Designing a nanobody against a LysR family regulator

The target is a LysR family transcriptional regulator from Sinomonas: MSAEHWGTVGNMVHLSGIRAFVAVAKYGSTIDAAAELGFTQSAISRQVADFERYVGTNLFGRRQGGMRLNAAGRDVLPAAVEILRLADSIAARPAAQGLPAGLPKAQNLRQ

The starting binder is a nanobody, numbered sequentially along its chain: QVQLVESGGGLVQAGGSLRLSCTASGRTSSIFEMAWFRQAPGKEREFLATVTYLFDTAYYMDSVKGRFTISRDKGKNTVYLQMDSLKPEDTAVYYCTAALSGSSDDDYWGQGTQVTVSS

Predicted starting complex, target first:
Amino acid sequence: MSAEHWGTVGNMVHLSGIRAFVAVAKYGSTIDAAAELGFTQSAISRQVADFERYVGTNLFGRRQGGMRLNAAGRDVLPAAVEILRLADSIAARPAAQGLPAGLPKAQNLRQ
Amino acid sequence: QVQLVESGGGLVQAGGSLRLSCTASGRTSSIFEMAWFRQAPGKEREFLATVTYLFDTAYYMDSVKGRFTISRDKGKNTVYLQMDSLKPEDTAVYYCTAALSGSSDDDYWGQGTQVTVSS
């Protein structure tokens, strides 16, 4: 963990930007990514641009009819996918673990 | 370095099918993406379809969506293009390409295979 500058507003990364980047990489266009994520194309384009600003470089190159990862995008993609996997795992946590650690699981106990 | 060899081209009647293959050799562990392009006489090269190794999912241009299917054999570093419902407009030289992970933007290209669709 870097203890120095987490939370700096100008360098904040949003999960929406990471999801937009990964979806465009996976589906090959902002139109298809938008359909998959339930956003407008313009929203996906803004979210990708925000992520590129965070990374500090463009992540896609030109291609007929669509978008294609450039070398930087190919370097970044594995980490972006892992961030999303970890973020999604938080939402999938079993509920009810608010009781003291080391006691029976929250769904039984008492205890 | 990566070398790409396409095969499976030939002459086919309109409405017919062909399956193209592209086998990669060399430093294949770095391959991130493989794609198919084509170039008809007098036209610019046209991107058709791609598959990324990370997602193992495909993206298609509208002109071939529903008729062409890209797939790969992970064990052989081979990508395929199944082409169904072929039209005379599909006549072209078909090229396989590979993009590698890392900092290079250069693609590797095969020599191409001719597909001719007679009406």
């Amino acid at each position: 963990m870097s203890a120095e500058h987490w939370g700096t507003v100008g360098n904040m990364v949003h999960l929406s930007g990471i999801r937009a980047f990964v979806a465009v990489a996976k589906y090959g266009s902002t139109i298809d990514a938008a359909a998959e994520l339930g956003f407008t194309q313009s929203a996906i384009s803004r979210q990708v641009a925000d992520f590129e600003r965070y990374v500090g470089t463009n992540l896609f190159g030109r291609r007929q009819g669509g978008m294609r990862l450039n070398a930087a995008g190919r370097d970044v993609l594995p980490a972006a996918v892992e961030i999303l996997r970890l973020a999604d795992s938080i939402a999938a946590r079993p509920a009810a673990q608010g009781l003291p650690a080391g006691l029976p699981k929250a769904q039984n106990l008492r205890q | 370095q990566v070398q790409l060899v396409e095969s499976g081209g030939g002459l086919v009647q309109a409405g017919g099918s062909l399956r193209l293959s592209c086998t990669a050799s060399g430093r294949t562990s770095s391959i991130f993406e493989m794609a198919w392009f084509r170039q008809a006489p007098g036209k610019e090269r046209e991107f058709l379809a791609t598959v990324t190794y990370l997602f193992d999912t495909a993206y298609y241009m509208d002109s071939v969506k529903g008729r062409f299917t890209i797939s790969r054999d992970k064990g052989k570093n081979t990508v395929y293009l199944q082409m169904d419902s072929l039209k005379p407009e599909d006549t072209a030289v078909y090229y396989c390409t590979a993009a590698l992970s890392g900092s290079s933007d250069d693609d590797y290209w095969g020599q191409g295979t001719q597909v001719t669709v007679s009406s």

All structures and binding effects here are computed, not measured, and may be mistaken.

Round 1. The reference, meaning the best design so far, is initially the starting nanobody. Its Phe32 (CDR1) packs against target Leu69, Arg74 and Leu77, Phe55 (CDR2) against target Val22, Ala25, Lys26, Leu77 and Val81, and the Gly102 backbone (CDR3) hydrogen-bonds to target Asp75. Does swapping Phe32 to Tyr, Phe55 to Leu and Gly102 to Leu hurt binding?

Prediction: Yes, it hurts, and the reference stays. No reliable pose emerges, so contacts cannot show which swap is responsible.

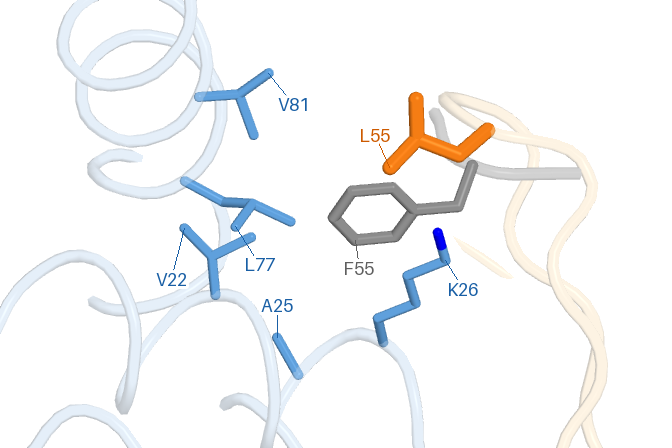
Phe55 to Leu, overlaid on the earlier pose near target Val22, Lys26, Leu77 and Val81, with the old side chain gray, the new one orange and target residues blue. Dashes in these pictures mark polar contacts in a single prediction; some don't hold up in repeat predictions, and the text doesn't count them.

Round 2. Asp105 (CDR3) hydrogen-bonds to the backbone of target Ala71. With Asp105 to Ser, does the binder become less sticky?

Prediction: No, about equally sticky, so Asp stays. Serine only grazes target Ala71, and binder Gly102 loses its bond to target Asp75, suggesting neither bond is essential here.

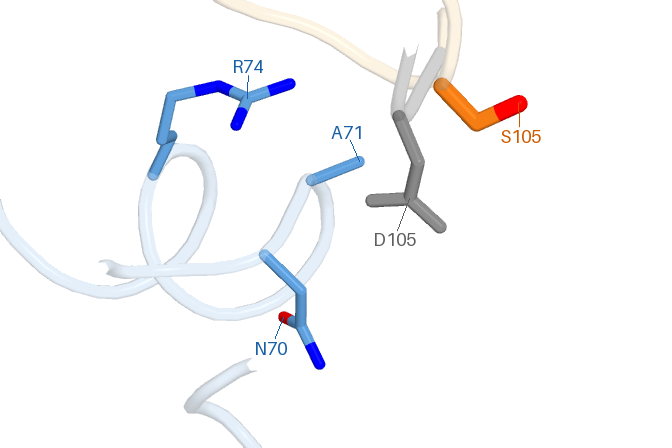
Asp105 to Ser beside target Asn70, Ala71 and Arg74.

Round 3. Leu54 (CDR2) rests against target Leu77. Does Leu54 to Ile compromise binding relative to the reference?

Prediction: No, it is an improvement and becomes the reference. Isoleucine keeps target Leu77 and adds Pro78 and Val81. Branching nearer the backbone probably suits this nonpolar helix face.

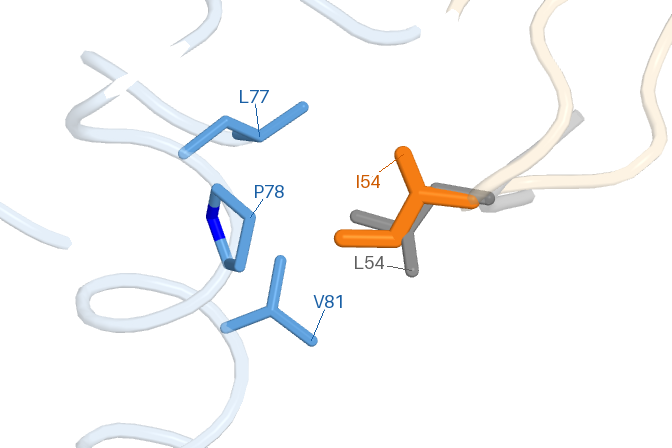
Leu54 to Ile beside target Leu77, Pro78 and Val81.

Round 4. Phe32 still lies against target Leu69, Arg74 and Leu77, Thr50 (CDR2) meets target Arg63, and Asp107 (CDR3) forms a salt bridge with target Arg68. Is Phe32 to Pro, Thr50 to Trp and Asp107 to Tyr a gain-of-binding variant?

Prediction: No, it loses heavily and is dropped. The model finds no dependable pose. Proline could distort the loop, tryptophan could crowd the interface, and tyrosine removes a charge pair, but these effects cannot be separated.

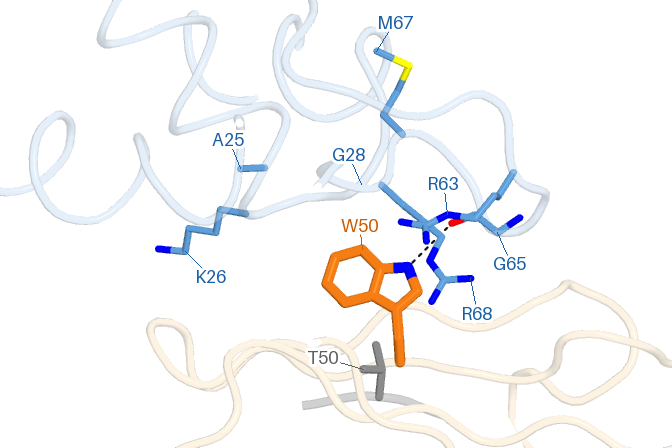
Thr50 to Trp with target residues including Arg63, Gly65, Met67 and Arg68.

Round 5. Glu33 (CDR1) forms salt bridges with target Arg63 and Arg68, while Thr52 (CDR2) has no lasting contact. Which way does affinity move with Glu33 to Asp and Thr52 to Ile?

Prediction: Sharply upward, and both swaps are kept. Asp33 pairs only with target Arg68, and Ile52 brushes target Ala25 and Lys26. Binder framework residues Phe37 and Phe47 now pack against target Arg68, with Phe47 leaving Arg63, while binder Tyr59 loses its bond to the target Gly65 backbone. The shorter acid may help seat that arginine against the rings, though neither swap is tested alone.

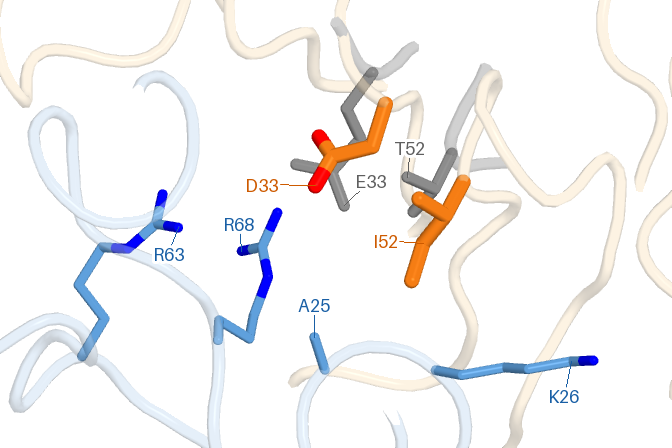
Glu33 to Asp and Thr52 to Ile with target Ala25, Lys26, Arg63 and Arg68.

Round 6. Ile52 lightly touches target Ala25 and Lys26, and Tyr59 (CDR2) lies on target Tyr27 and Gly28. Do Ile52 to Arg and Tyr59 to Arg hurt binding?

Prediction: Yes, badly, and both are discarded. Arg52 bonds to the target Ala25 backbone and packs against Lys26. Arg59 bonds to the target Gly65 backbone but loses Tyr27. Added positive charge near target Lys26 and Arg68 plausibly outweighs the new bonds.

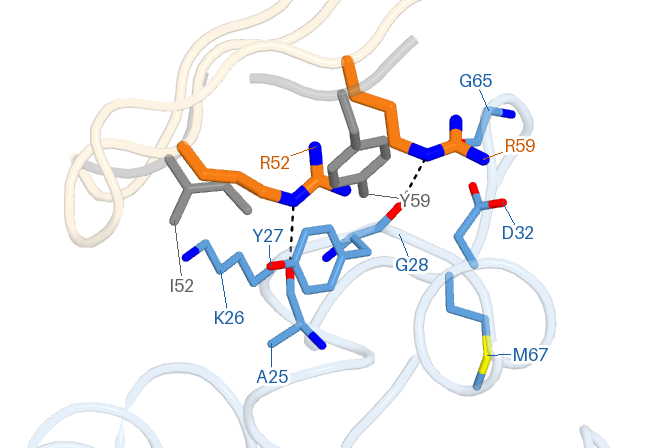
Ile52 to Arg and Tyr59 to Arg near target Ala25, Lys26, Tyr27, Gly28 and Gly65.

Round 7. Phe32 spans target Leu69, Arg74 and Leu77. Does Phe32 to Val make the binder less sticky?

Prediction: No, stickiness is about equal, so Phe remains. Valine retains only target Arg74, which suggests the ring's leucine contacts bring little net benefit.

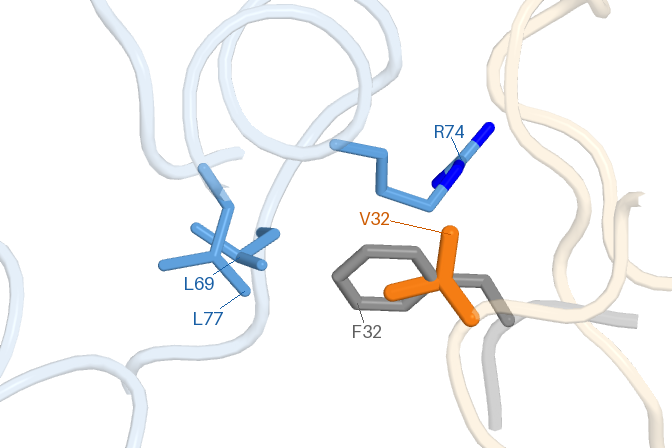
Phe32 to Val beside target Leu69, Arg74 and Leu77.

Round 8. Ile52 skims target Ala25 and Lys26, and Asp105 bonds to the target Ala71 backbone. Do Ile52 to Glu and Asp105 to Tyr compromise binding?

Prediction: Yes, severely, and the reference is unchanged. There is no trustworthy pose to explain it. Since serine is tolerated at binder position 105, tyrosine's bulk or the new charge at 52 is more suspect than the loss of aspartate.

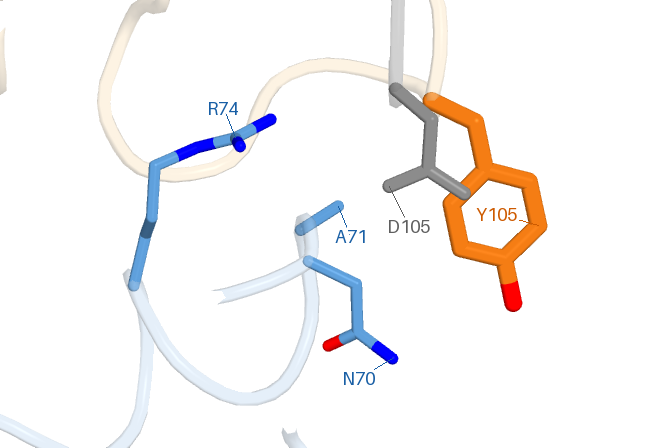
Asp105 to Tyr near target Asn70, Ala71 and Arg74.

Round 9. Phe32 contacts target Leu69, Arg74 and Leu77, and Ala99 (CDR3) also presses on that arginine. Should Phe32 to Val with Ala99 to Gly count as a gain of binding?

Prediction: Yes, it gains and becomes the reference. Val32 keeps target Arg74, which Gly99 hardly touches. That arginine now forms a salt bridge with binder Asp33 and bonds to the Asp106 backbone instead of Leu100's. Binder Thr97 also bonds to target Arg68, although binder Ile54 and Phe55 lose a little packing. Valine alone is neutral, so glycine appears to make the difference here, probably by giving the arginine room.

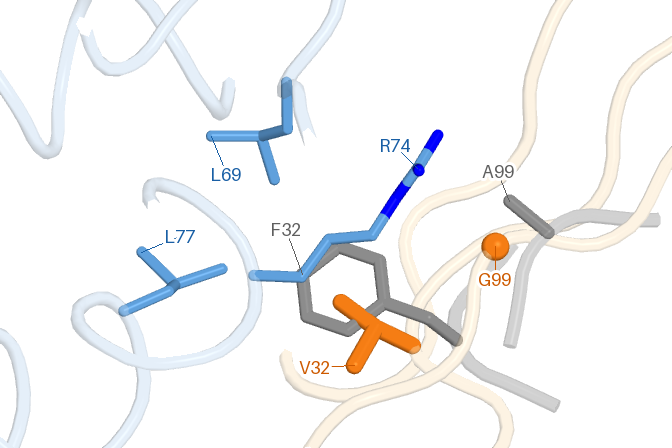
Phe32 to Val and Ala99 to Gly with target Leu69, Arg74 and Leu77.

Round 10. Phe55 covers target Val22, Lys26, Leu77 and Val81, while Gly99 just brushes target Arg68 and Arg74. Where does affinity go with Phe55 to Leu and Gly99 to Ala?

Prediction: Downward, so neither is kept. Leu55 picks up target Ala25 but loses Val22 and Val81. Ala99 presses on target Arg74 again, and that arginine's links to binder Asp33 and Asp106 vanish. Restoring alanine could explain the decline by itself, leaving leucine's share uncertain.

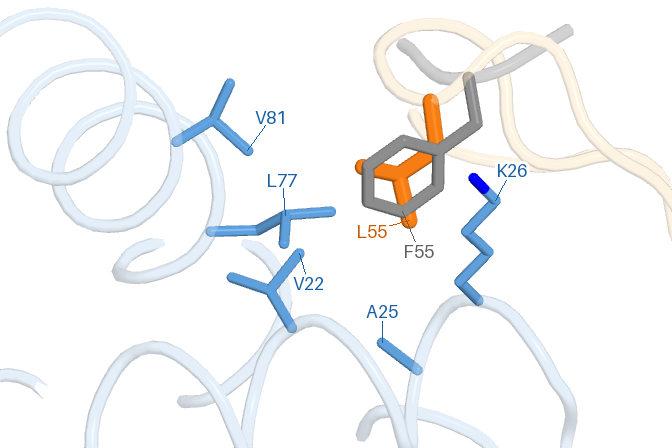
Phe55 to Leu among target Val22, Ala25, Lys26, Leu77 and Val81.

Round 11. Val32 packs against target Arg74, and Ile52 grazes target Ala25 and Leu77. Do Val32 to Glu and Ile52 to Trp hurt binding?

Prediction: Yes, greatly, and the reference holds. Glu32 lies against target Arg74 without forming a salt bridge, and binder Asp106 loses its bond to that arginine. Trp52 bonds to the target Ala25 backbone and reaches Leu69. An unpaired charge or an oversized ring may be the cost.

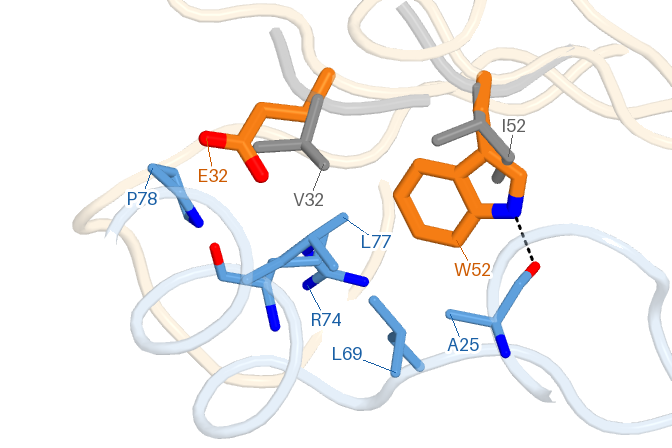
Val32 to Glu and Ile52 to Trp near target Ala25, Leu69, Arg74 and Leu77.

Round 12. Val32 rests on target Arg74. In CDR3, Ser101 only skims target Arg74 and Asp75, and Asp105 now just grazes target Ala71. With Val32 to Ile, Ser101 to Thr and Asp105 to Glu, is the binder less sticky?

Prediction: No, it becomes stickier, and all three carry forward. Thr101 hydrogen-bonds to target Asp75, while Ile32 and Glu105 keep their predecessors' contacts. Binder Asp106 gains a bond to the target Ala71 backbone and binder Tyr59 reaches target Lys26, though Thr97's bond goes. A better anchored CDR3 is plausible, but no swap earns sole credit.

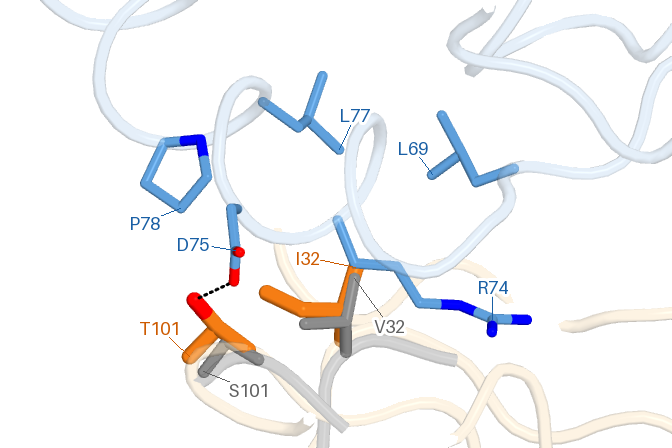
Val32 to Ile and Ser101 to Thr near target Arg74, Asp75 and Leu77.

Round 13. Ile54 sits against target Leu77 and Val81. Does Ile54 to Val compromise binding?

Prediction: No, it roughly matches the reference, which retains Ile. Valine touches the same residues, so the shared branching seems to matter more than length.

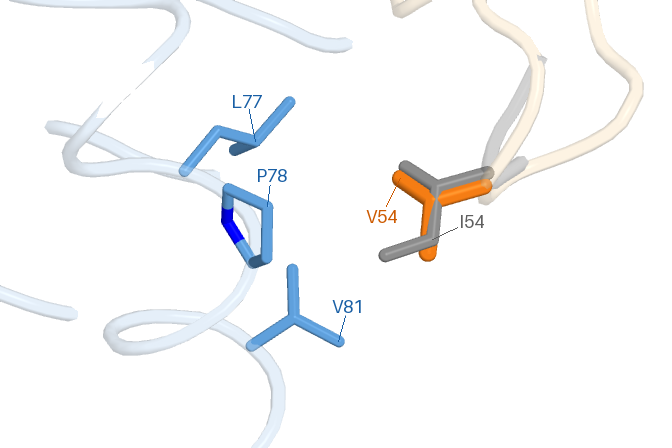
Ile54 to Val beside target Leu77, Pro78 and Val81.

Round 14. Ile32 packs against target Arg74, and Glu105 brushes target Ala71. Is Ile32 to Phe with Glu105 to Asp a gain-of-binding variant?

Prediction: No, it loses a great deal and is set aside. Phe32 regains target Leu69 and Leu77, and Asp105 makes only glancing contacts. Binder Asp33 loses its bridge to target Arg74, and binder Thr101 its bond to target Asp75. The ring may displace the arginine, a cost that would not show in round 7, before that bridge existed.

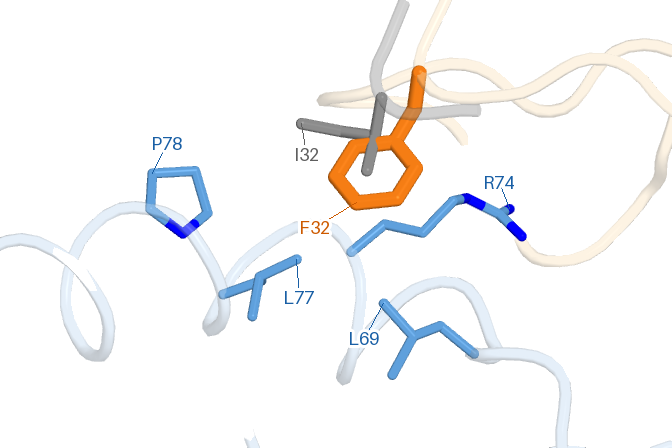
Ile32 to Phe among target Leu69, Arg74, Leu77 and Pro78.

Round 15. Tyr59 lies along target Lys26, Tyr27 and Gly28 and bonds to the target Met67 backbone, while Ser104 (CDR3) hardly touches target Ala71. Which way does affinity move with Tyr59 to Trp and Ser104 to Ile?

Prediction: It stays about level, and the reference stands. Trp59 bonds to the target Ala25 backbone instead and spreads over Tyr27, Gly28, Gly66, Met67 and Arg68. Ile104 remains peripheral. Either ring seems to suit this site.

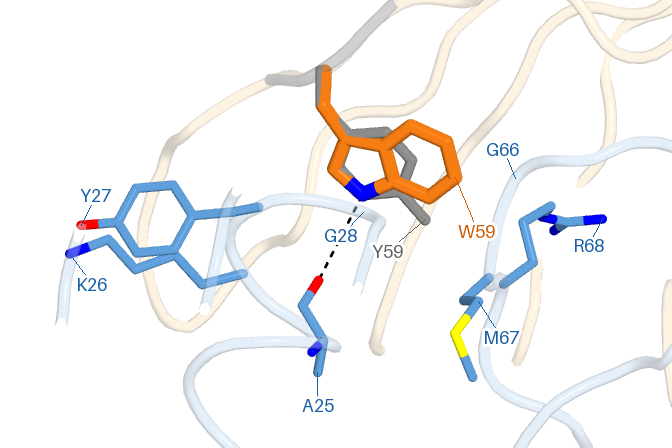
Tyr59 to Trp with target residues including Ala25, Tyr27, Gly28, Met67 and Arg68.

Round 16. Ile32 contacts target Arg74, and Asp106 (CDR3) bonds to the target Ala71 backbone and, through its own backbone, to target Arg74. Do Ile32 to Tyr and Asp106 to Trp hurt binding?

Prediction: Yes, substantially, and both are rejected. The binder shifts, with Tyr32 against target Leu69 and Arg74 and Trp106 against target Arg68. Binder Asp33 loses target Arg74, and binder Phe37 and Phe47 lose target Arg68. The added bulk likely disrupts both arginine sites.

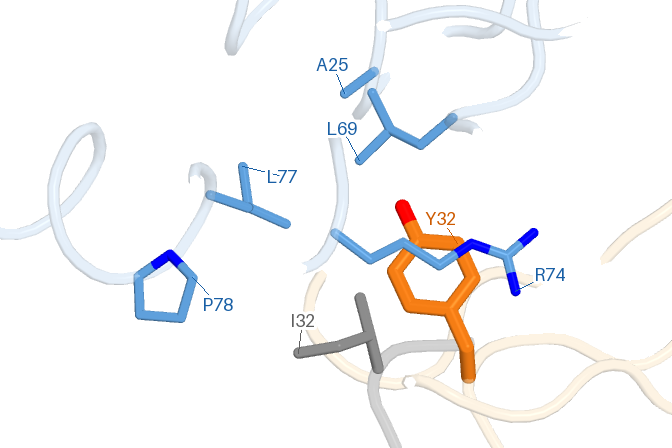
Ile32 to Tyr near target Leu69, Arg74 and Leu77.

The best design comes from round 12 and is predicted to bind far better than the start, with a confidently modelled interface: QVQLVESGGGLVQAGGSLRLSCTASGRTSSIIDMAWFRQAPGKEREFLATVIYIFDTAYYMDSVKGRFTISRDKGKNTVYLQMDSLKPEDTAVYYCTAGLTGSSEDDYWGQGTQVTVSS

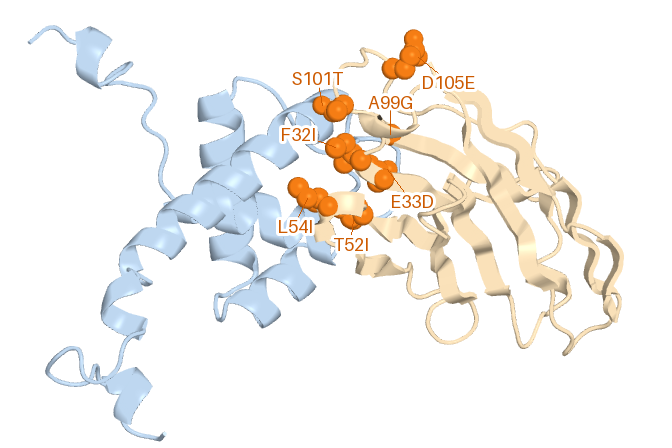
The final complex, with the target pale blue, the binder pale orange and side chains that differ from the start as orange spheres.

The predictions favor a binder built around target Arg68 and Arg74. Binder Asp33 and Asp107 pair with both, Phe37 and Phe47 cradle target Arg68, and Gly99 with a branched aliphatic residue at 32 appears to leave room for target Arg74. In CDR3, Thr101 and the Gly102 backbone bond to target Asp75, while Asp106 holds target Ala71 and Arg74.

On the nonpolar patch of target Val22, Leu77 and Val81, they favor Ile or Val at binder position 54, with Phe retained at 55. Binder position 59 takes Tyr or Trp against target Tyr27 and Gly28.

They disfavor rings at binder position 32 once Asp33 pairs with target Arg74, charged or very large residues at 52, arginine at 59, and aromatics replacing the acids at 105 to 107. These warnings come from combined swaps, so each is tentative.